How does a small protein grip a surface of strands and loops that is dotted with charged side chains? Polar groups give up water when they are covered, so a binder has to offer them suitable partners in return. That is the problem at this site on a bacterial O-acetyl-ADP-ribose deacetylase, a macro domain protein. All structures and binding changes described here are a computational model's predictions, not observations.

Target sequence: MIIESGGDLLNDDAQALVNPVNTVGVMGKGLALQFKRAFPEVFDAYAKACAAGEVRPGRVFPVSLGEGRWVLNFPTKRHWRGKSRLQDIETGLDDLVRLAGELELTSIAVPPLGCGHGGLPWAQVRSLITEKLGGLPAEVRLYGPGTPGPPAGAARHRECRDGPSPRR

Starting binder, a 64-residue minibinder: MLNLTKEEASFLKGILYGAQFRLRKAYKKAKDEGASEGRIESLAARRKLVRELIRKVDEAKRAN

The binder meets the site with two helices. Each design adds mutations to the parent sequence, meaning the best binder so far, and is compared with it.

What happens with Tyr17Asp and Arg62Ser together? On the first helix, Tyr17 packs against target Ala14, Gln15, Gly68 and Arg69, and hydrogen bonds to Ser107 and the backbone of Asp13 and Gln15. On the second, Arg62 forms a salt bridge with target Glu139. The design ranks lower and has no reliable pose. Either shortened side chain could be responsible.

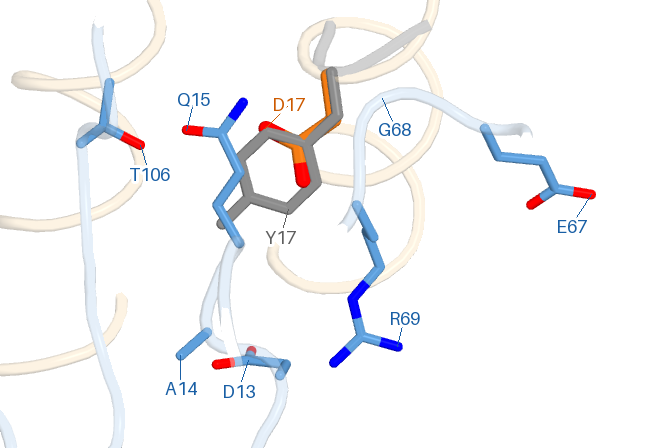
Tyr17Asp laid onto the parent's pose near target Gln15 and Arg69, with the old side chain gray, the new one orange and target residues blue. Dashes in these pictures mark polar contacts in a single prediction; the text follows the consensus of the predictions, so the two can differ.

How does Gln20Asn fare alongside Arg62Leu? Gln20 hydrogen bonds to target Gln15 and the backbone of Glu104, while Arg62 pairs with Glu139. Predicted affinity falls, and the model cannot place the binder with confidence. Asparagine may be too short to reach both partners, and leucine cannot form a salt bridge.

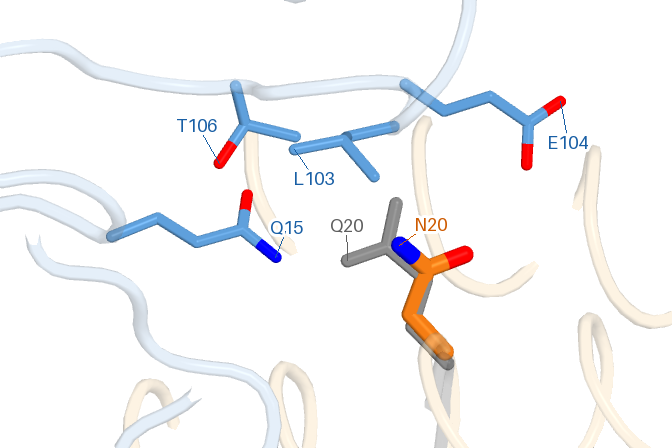
Gln20Asn on the parent's pose, near target Gln15 and Glu104.

What if Tyr17Lys accompanies Arg62Leu, changing the ring beside target Gln15 and the partner of Glu139? This design ranks lower, again without a dependable pose. Lysine has length but no flat face for packing, though its effect is entangled with that of losing the arginine.

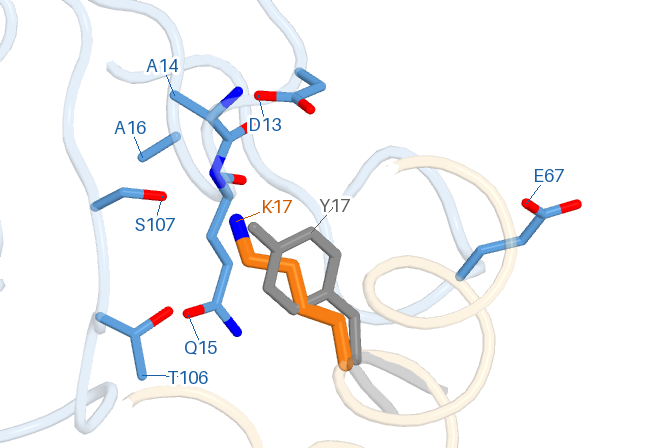
Tyr17Lys on the parent's pose, near target Gln15 and Ser107.

What do Gly14His and Arg24Lys do on the first helix? Gly14 only grazes target Glu67, and Arg24 hydrogen bonds to the backbone of Glu102. Predicted affinity rises, and both mutations enter the parent sequence. His14 packs against target Asp13 and Arg69 and hydrogen bonds to the latter, while Lys24 keeps the backbone bond. The added histidine contacts are a plausible cause, but neither mutation is tested alone.

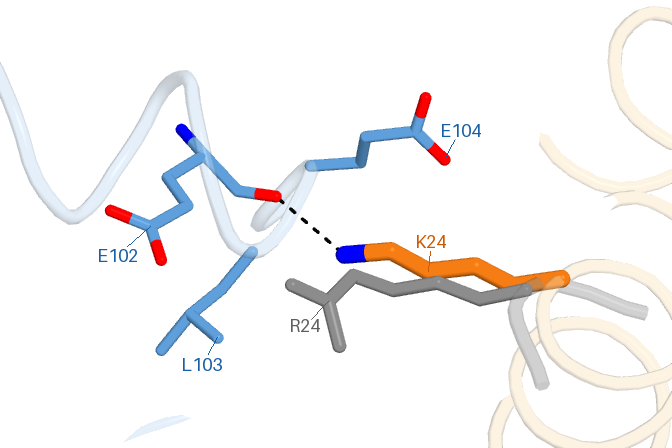
Arg24Lys near target Glu102 and Glu104.

Does Phe11Leu matter, given that Phe11 has no lasting contact with the target? The ranking holds about level, and the parent stays. Leucine makes no steady contact either, suggesting that this position contributes little.

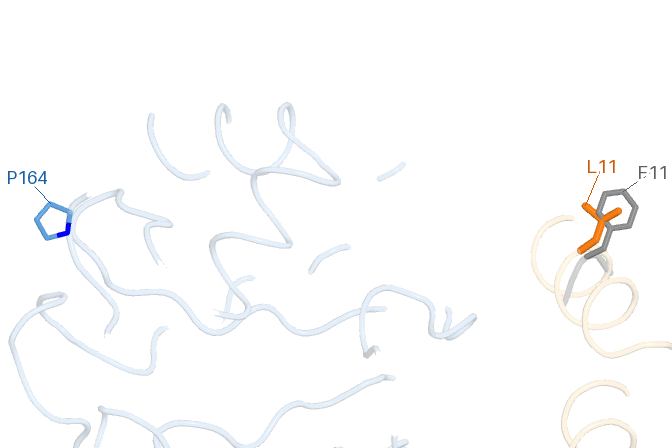
Phe11Leu with target Pro164.

How does the second helix take Arg47Asp with Arg55Leu? Arg47 forms a salt bridge with target Glu104, and Arg55 brushes Pro137. The pair ranks lower. Asp47 puts a negative charge beside Glu104, Leu55 scarcely reaches Thr106, and binder Lys24 trades its Glu102 bond for a salt bridge with Glu104. Turning attraction into repulsion is the likeliest cost.

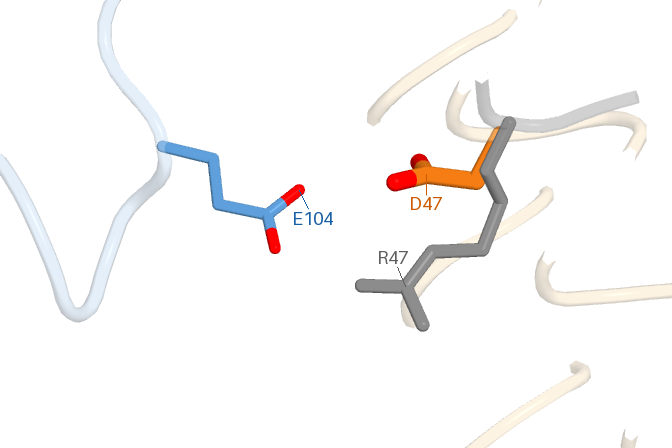
Arg47Asp beside target Glu104.

What comes of Asp58Asn? Asp58 forms a salt bridge with target Arg141 but also lies near the negative Glu139. Predicted affinity falls sharply, and no trustworthy pose remains. In this parent, the aspartate may be needed to balance the positive charges of binder Lys13 and Lys61, both close to Arg141.

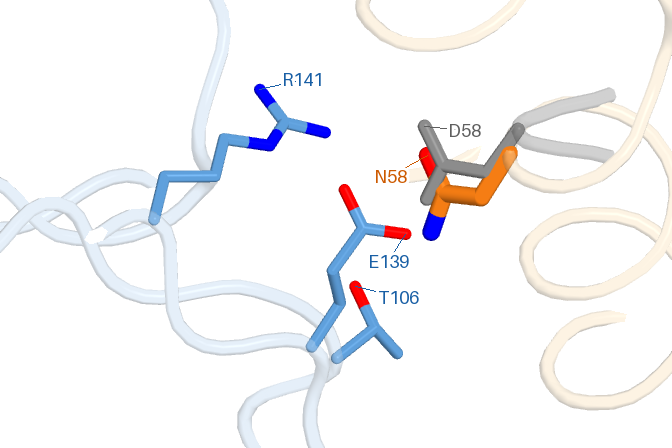
Asp58Asn on the parent's pose, near target Glu139 and Arg141.

What does Tyr17Lys do alone, replacing the ring that lies against target Ala14, Gln15, Gly68 and Arg69? It ranks far lower, with no reliable pose. Arg62 is intact this time, so the change at position 17 is sufficient, probably because a flexible chain cannot reproduce the ring's packing and hydrogen bonds.

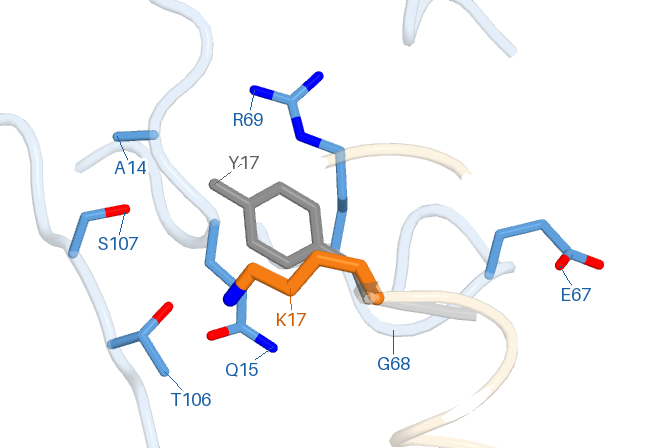
Tyr17Lys on the parent's pose, near target Gln15, Gly68 and Arg69.

What about Arg22Phe with Ile54Lys? Arg22 forms a salt bridge with target Glu67, and Ile54 rests on Thr106. Predicted affinity falls steeply, and the binder's placement becomes uncertain. One mutation removes a charge pair and the other puts a charge at a packing contact, so either could explain it.

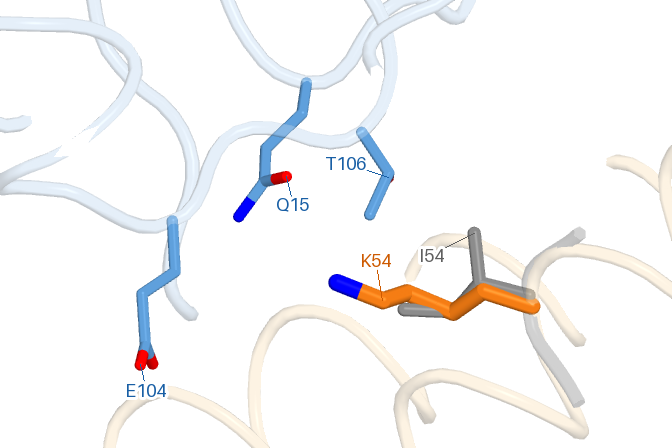
Ile54Lys near target Gln15, Glu104 and Thr106.

How does Ser10Asp fare, where the serine sits against target Asp13? The design ranks much lower and lacks a convincing pose. Two carboxylates so close together would be expected to repel.

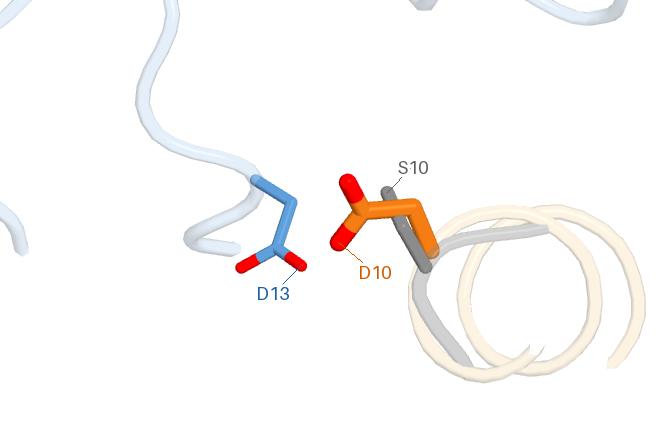
Ser10Asp on the parent's pose, beside target Asp13.

What follows from Phe21His, at a ring that packs on target Gly68? Predicted affinity is essentially unchanged, so the parent stays. Histidine packs on the same glycine, suggesting that this contact does not require a strongly hydrophobic ring.

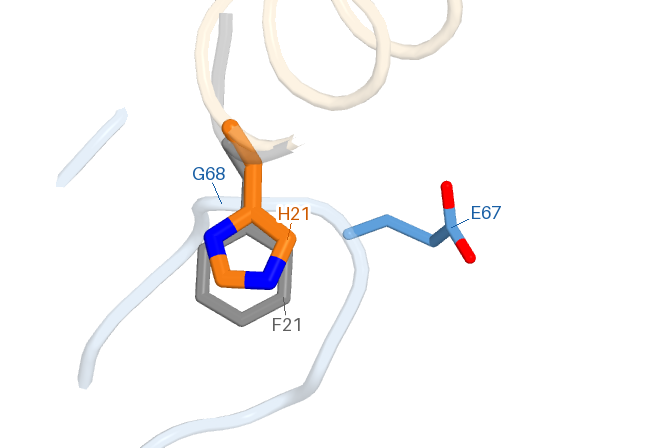
Phe21His near target Glu67 and Gly68.

How does Tyr17Asn perform, with an amide in place of the tyrosine that bonds to target Ser107 and the nearby backbone? It ranks far lower, and the model finds no secure pose. Asparagine can hydrogen bond, but probably lacks the reach and surface needed here.

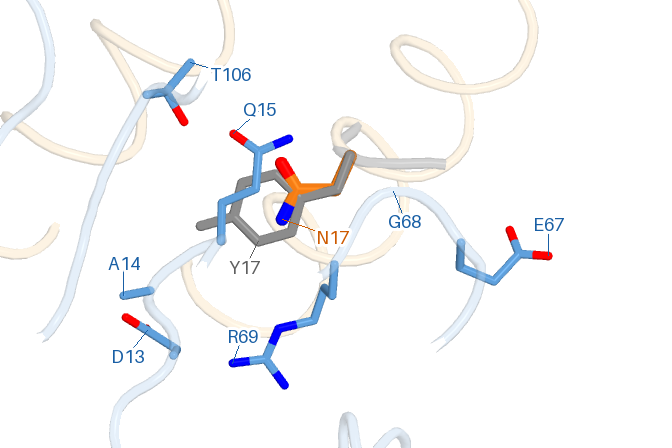
Tyr17Asn on the parent's pose, near target Ala14, Gln15 and Arg69.

And Tyr17His, which offers a different ring to the same target residues? Predicted affinity falls heavily, with no dependable pose. Aromatic character alone seems insufficient, and the site probably needs tyrosine's larger ring, its hydroxyl, or both.

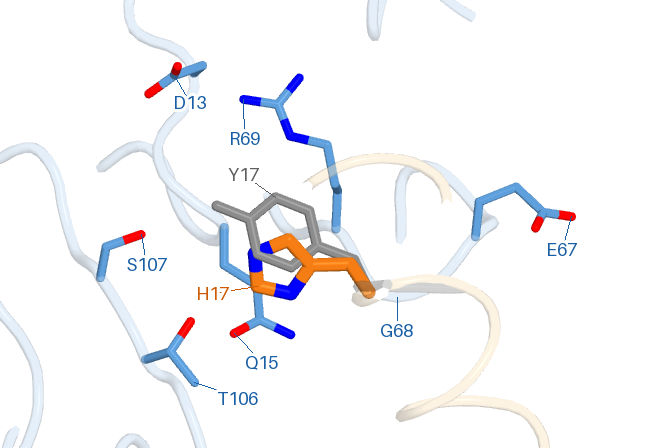
Tyr17His on the parent's pose, near target Gln15, Arg69 and Ser107.

What does Arg55Phe do, where the arginine only skims target Pro137? The design ranks higher and becomes the parent sequence. Phe55 packs against both Thr106 and Pro137. The threonine's methyl group and the proline ring offer a small nonpolar patch, which an aromatic side chain probably covers well.

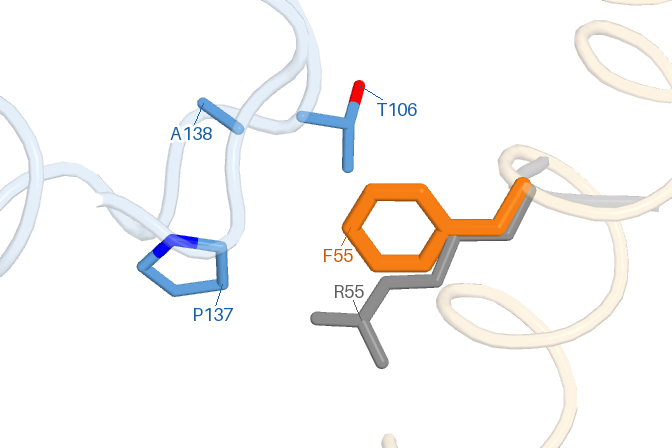
Arg55Phe near target Thr106 and Pro137.

What happens when Phe21Asp puts a charge where the ring meets target Gly68? Predicted affinity rises, and the mutation is carried forward. Asp21 still packs on Gly68 and gains no new partner, so the contacts do not explain the improvement.

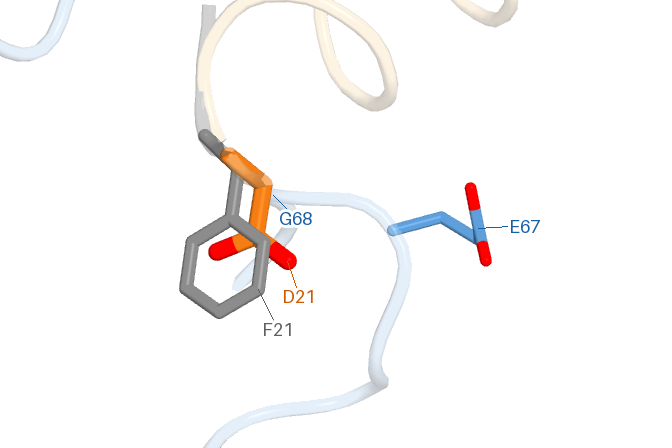
Phe21Asp near target Glu67 and Gly68.

How does Arg62His fare? Arg62 now packs on target Met1 as well as pairing with Glu139. The design ranks lower. His62 hydrogen bonds to Glu139 but loses the salt bridge and the Met1 contact, suggesting that arginine's charge and length are both useful.

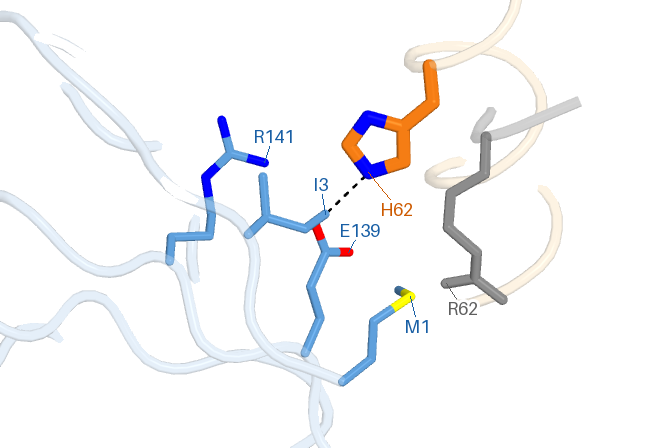
Arg62His near target Met1 and Glu139.

What do Gly18Asn and Phe55Leu do together? Gly18 makes a backbone-to-backbone hydrogen bond with target Glu67, and Phe55 covers Thr106 and Pro137. Predicted affinity falls a long way. Asn18 keeps the bond and presses against Glu67, while Leu55 contacts Thr106 but not Pro137. Binder Arg22 loses its salt bridge with Glu67, although Arg51 gains a bond to the backbone of target Leu105. Crowding at Glu67 and reduced packing may both contribute.

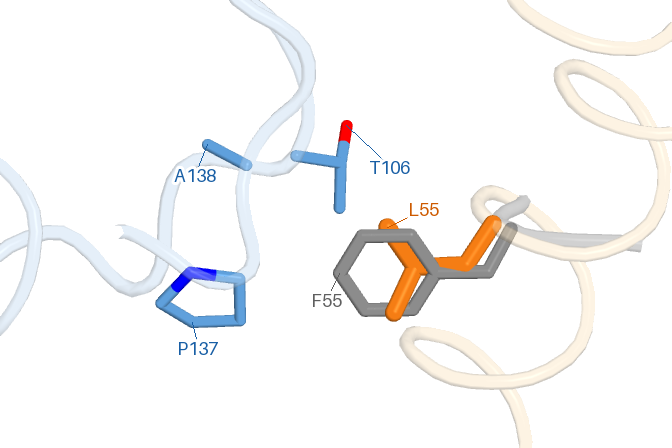
Phe55Leu near target Thr106 and Pro137.

What if Lys13Leu is combined with Asp58Asn? Lys13 forms a salt bridge with target Asp13 and lies near the positive Arg141, while Asp58 pairs with Arg141 and lies near Glu139. This design ranks higher, and both mutations join the parent sequence. Leu13 hardly contacts Asp13, Asn58 hydrogen bonds to Arg141, and binder Arg62 gains packing on Glu139.

Removing both charges sacrifices two salt bridges but relieves two repulsions, which may explain why Asp58Asn is acceptable here after ranking far lower alone. That remains an inference, since Lys13Leu is never tested separately and the parent has also changed at positions 21 and 55.

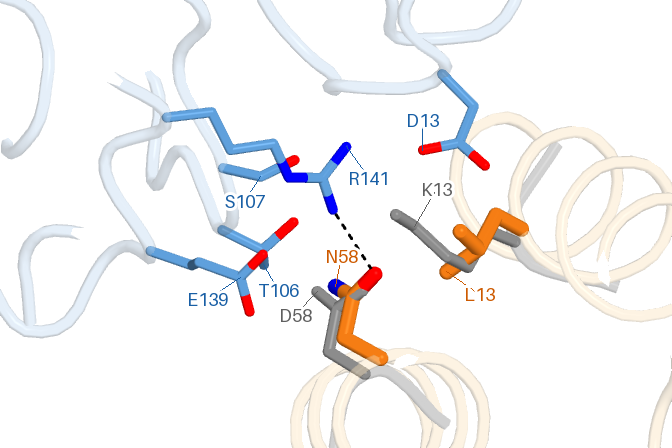
Lys13Leu and Asp58Asn near target Asp13, Glu139 and Arg141.

What does Lys61Arg change, where the lysine pairs with target Asp13 and sits near Arg141? The design ranks about the same, and the parent stays. Arg61 adds packing on both residues but keeps the same attraction and repulsion, which may matter more than the extra contact.

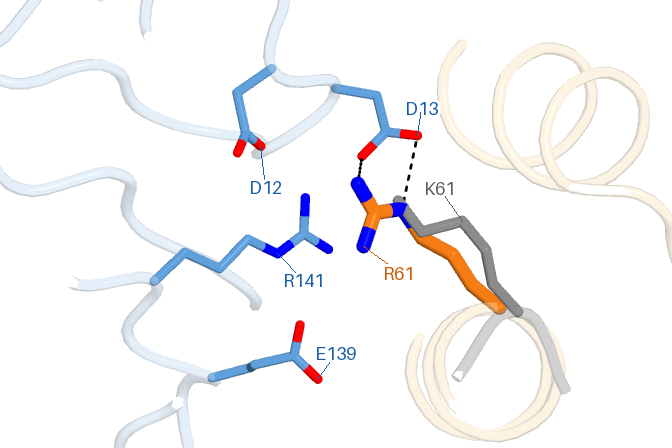
Lys61Arg near target Asp13 and Arg141.

The best design overall carries Lys13Leu, Gly14His, Phe21Asp, Arg24Lys, Arg55Phe and Asp58Asn. It ranks far higher than the starting binder, and its interface is predicted with confidence.

Final binder: MLNLTKEEASFLLHILYGAQDRLKKAYKKAKDEGASEGRIESLAARRKLVRELIFKVNEAKRAN

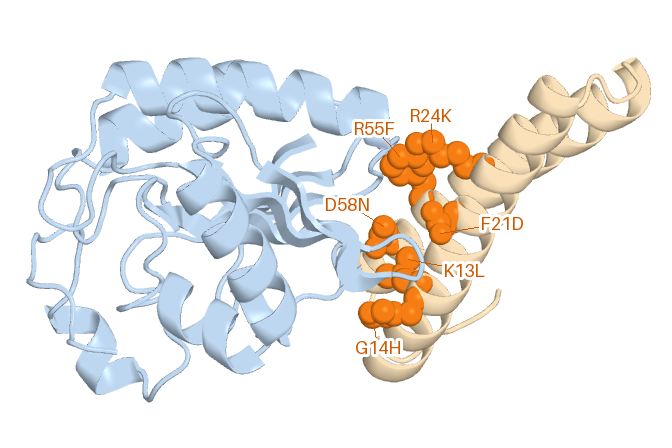
The final complex, with the target pale blue, the binder pale orange and the side chains that differ from the start as orange spheres.

So what does this target want from a binder? The predictions favor tyrosine at position 17, packed among target Ala14, Gln15, Gly68 and Arg69, where every replacement tried ranks lower. They also favor phenylalanine at 55 over target Thr106 and Pro137, and a long, positive side chain at 62 for Glu139. Position 21 does best with aspartate, for unclear reasons.

Paired mutations give less certain support to His14 against target Arg69, Gly18 and Arg22 at Glu67, Gln20 reaching Gln15, Arg47 at Glu104 and Ile54 on Thr106. Around target Arg141, the predictions favor treating charges as a group, with positions 13 and 58 made neutral together. They argue against neutralizing 58 alone, and against placing an acid at 10 or, less certainly, at 47, where it faces one of the target's own.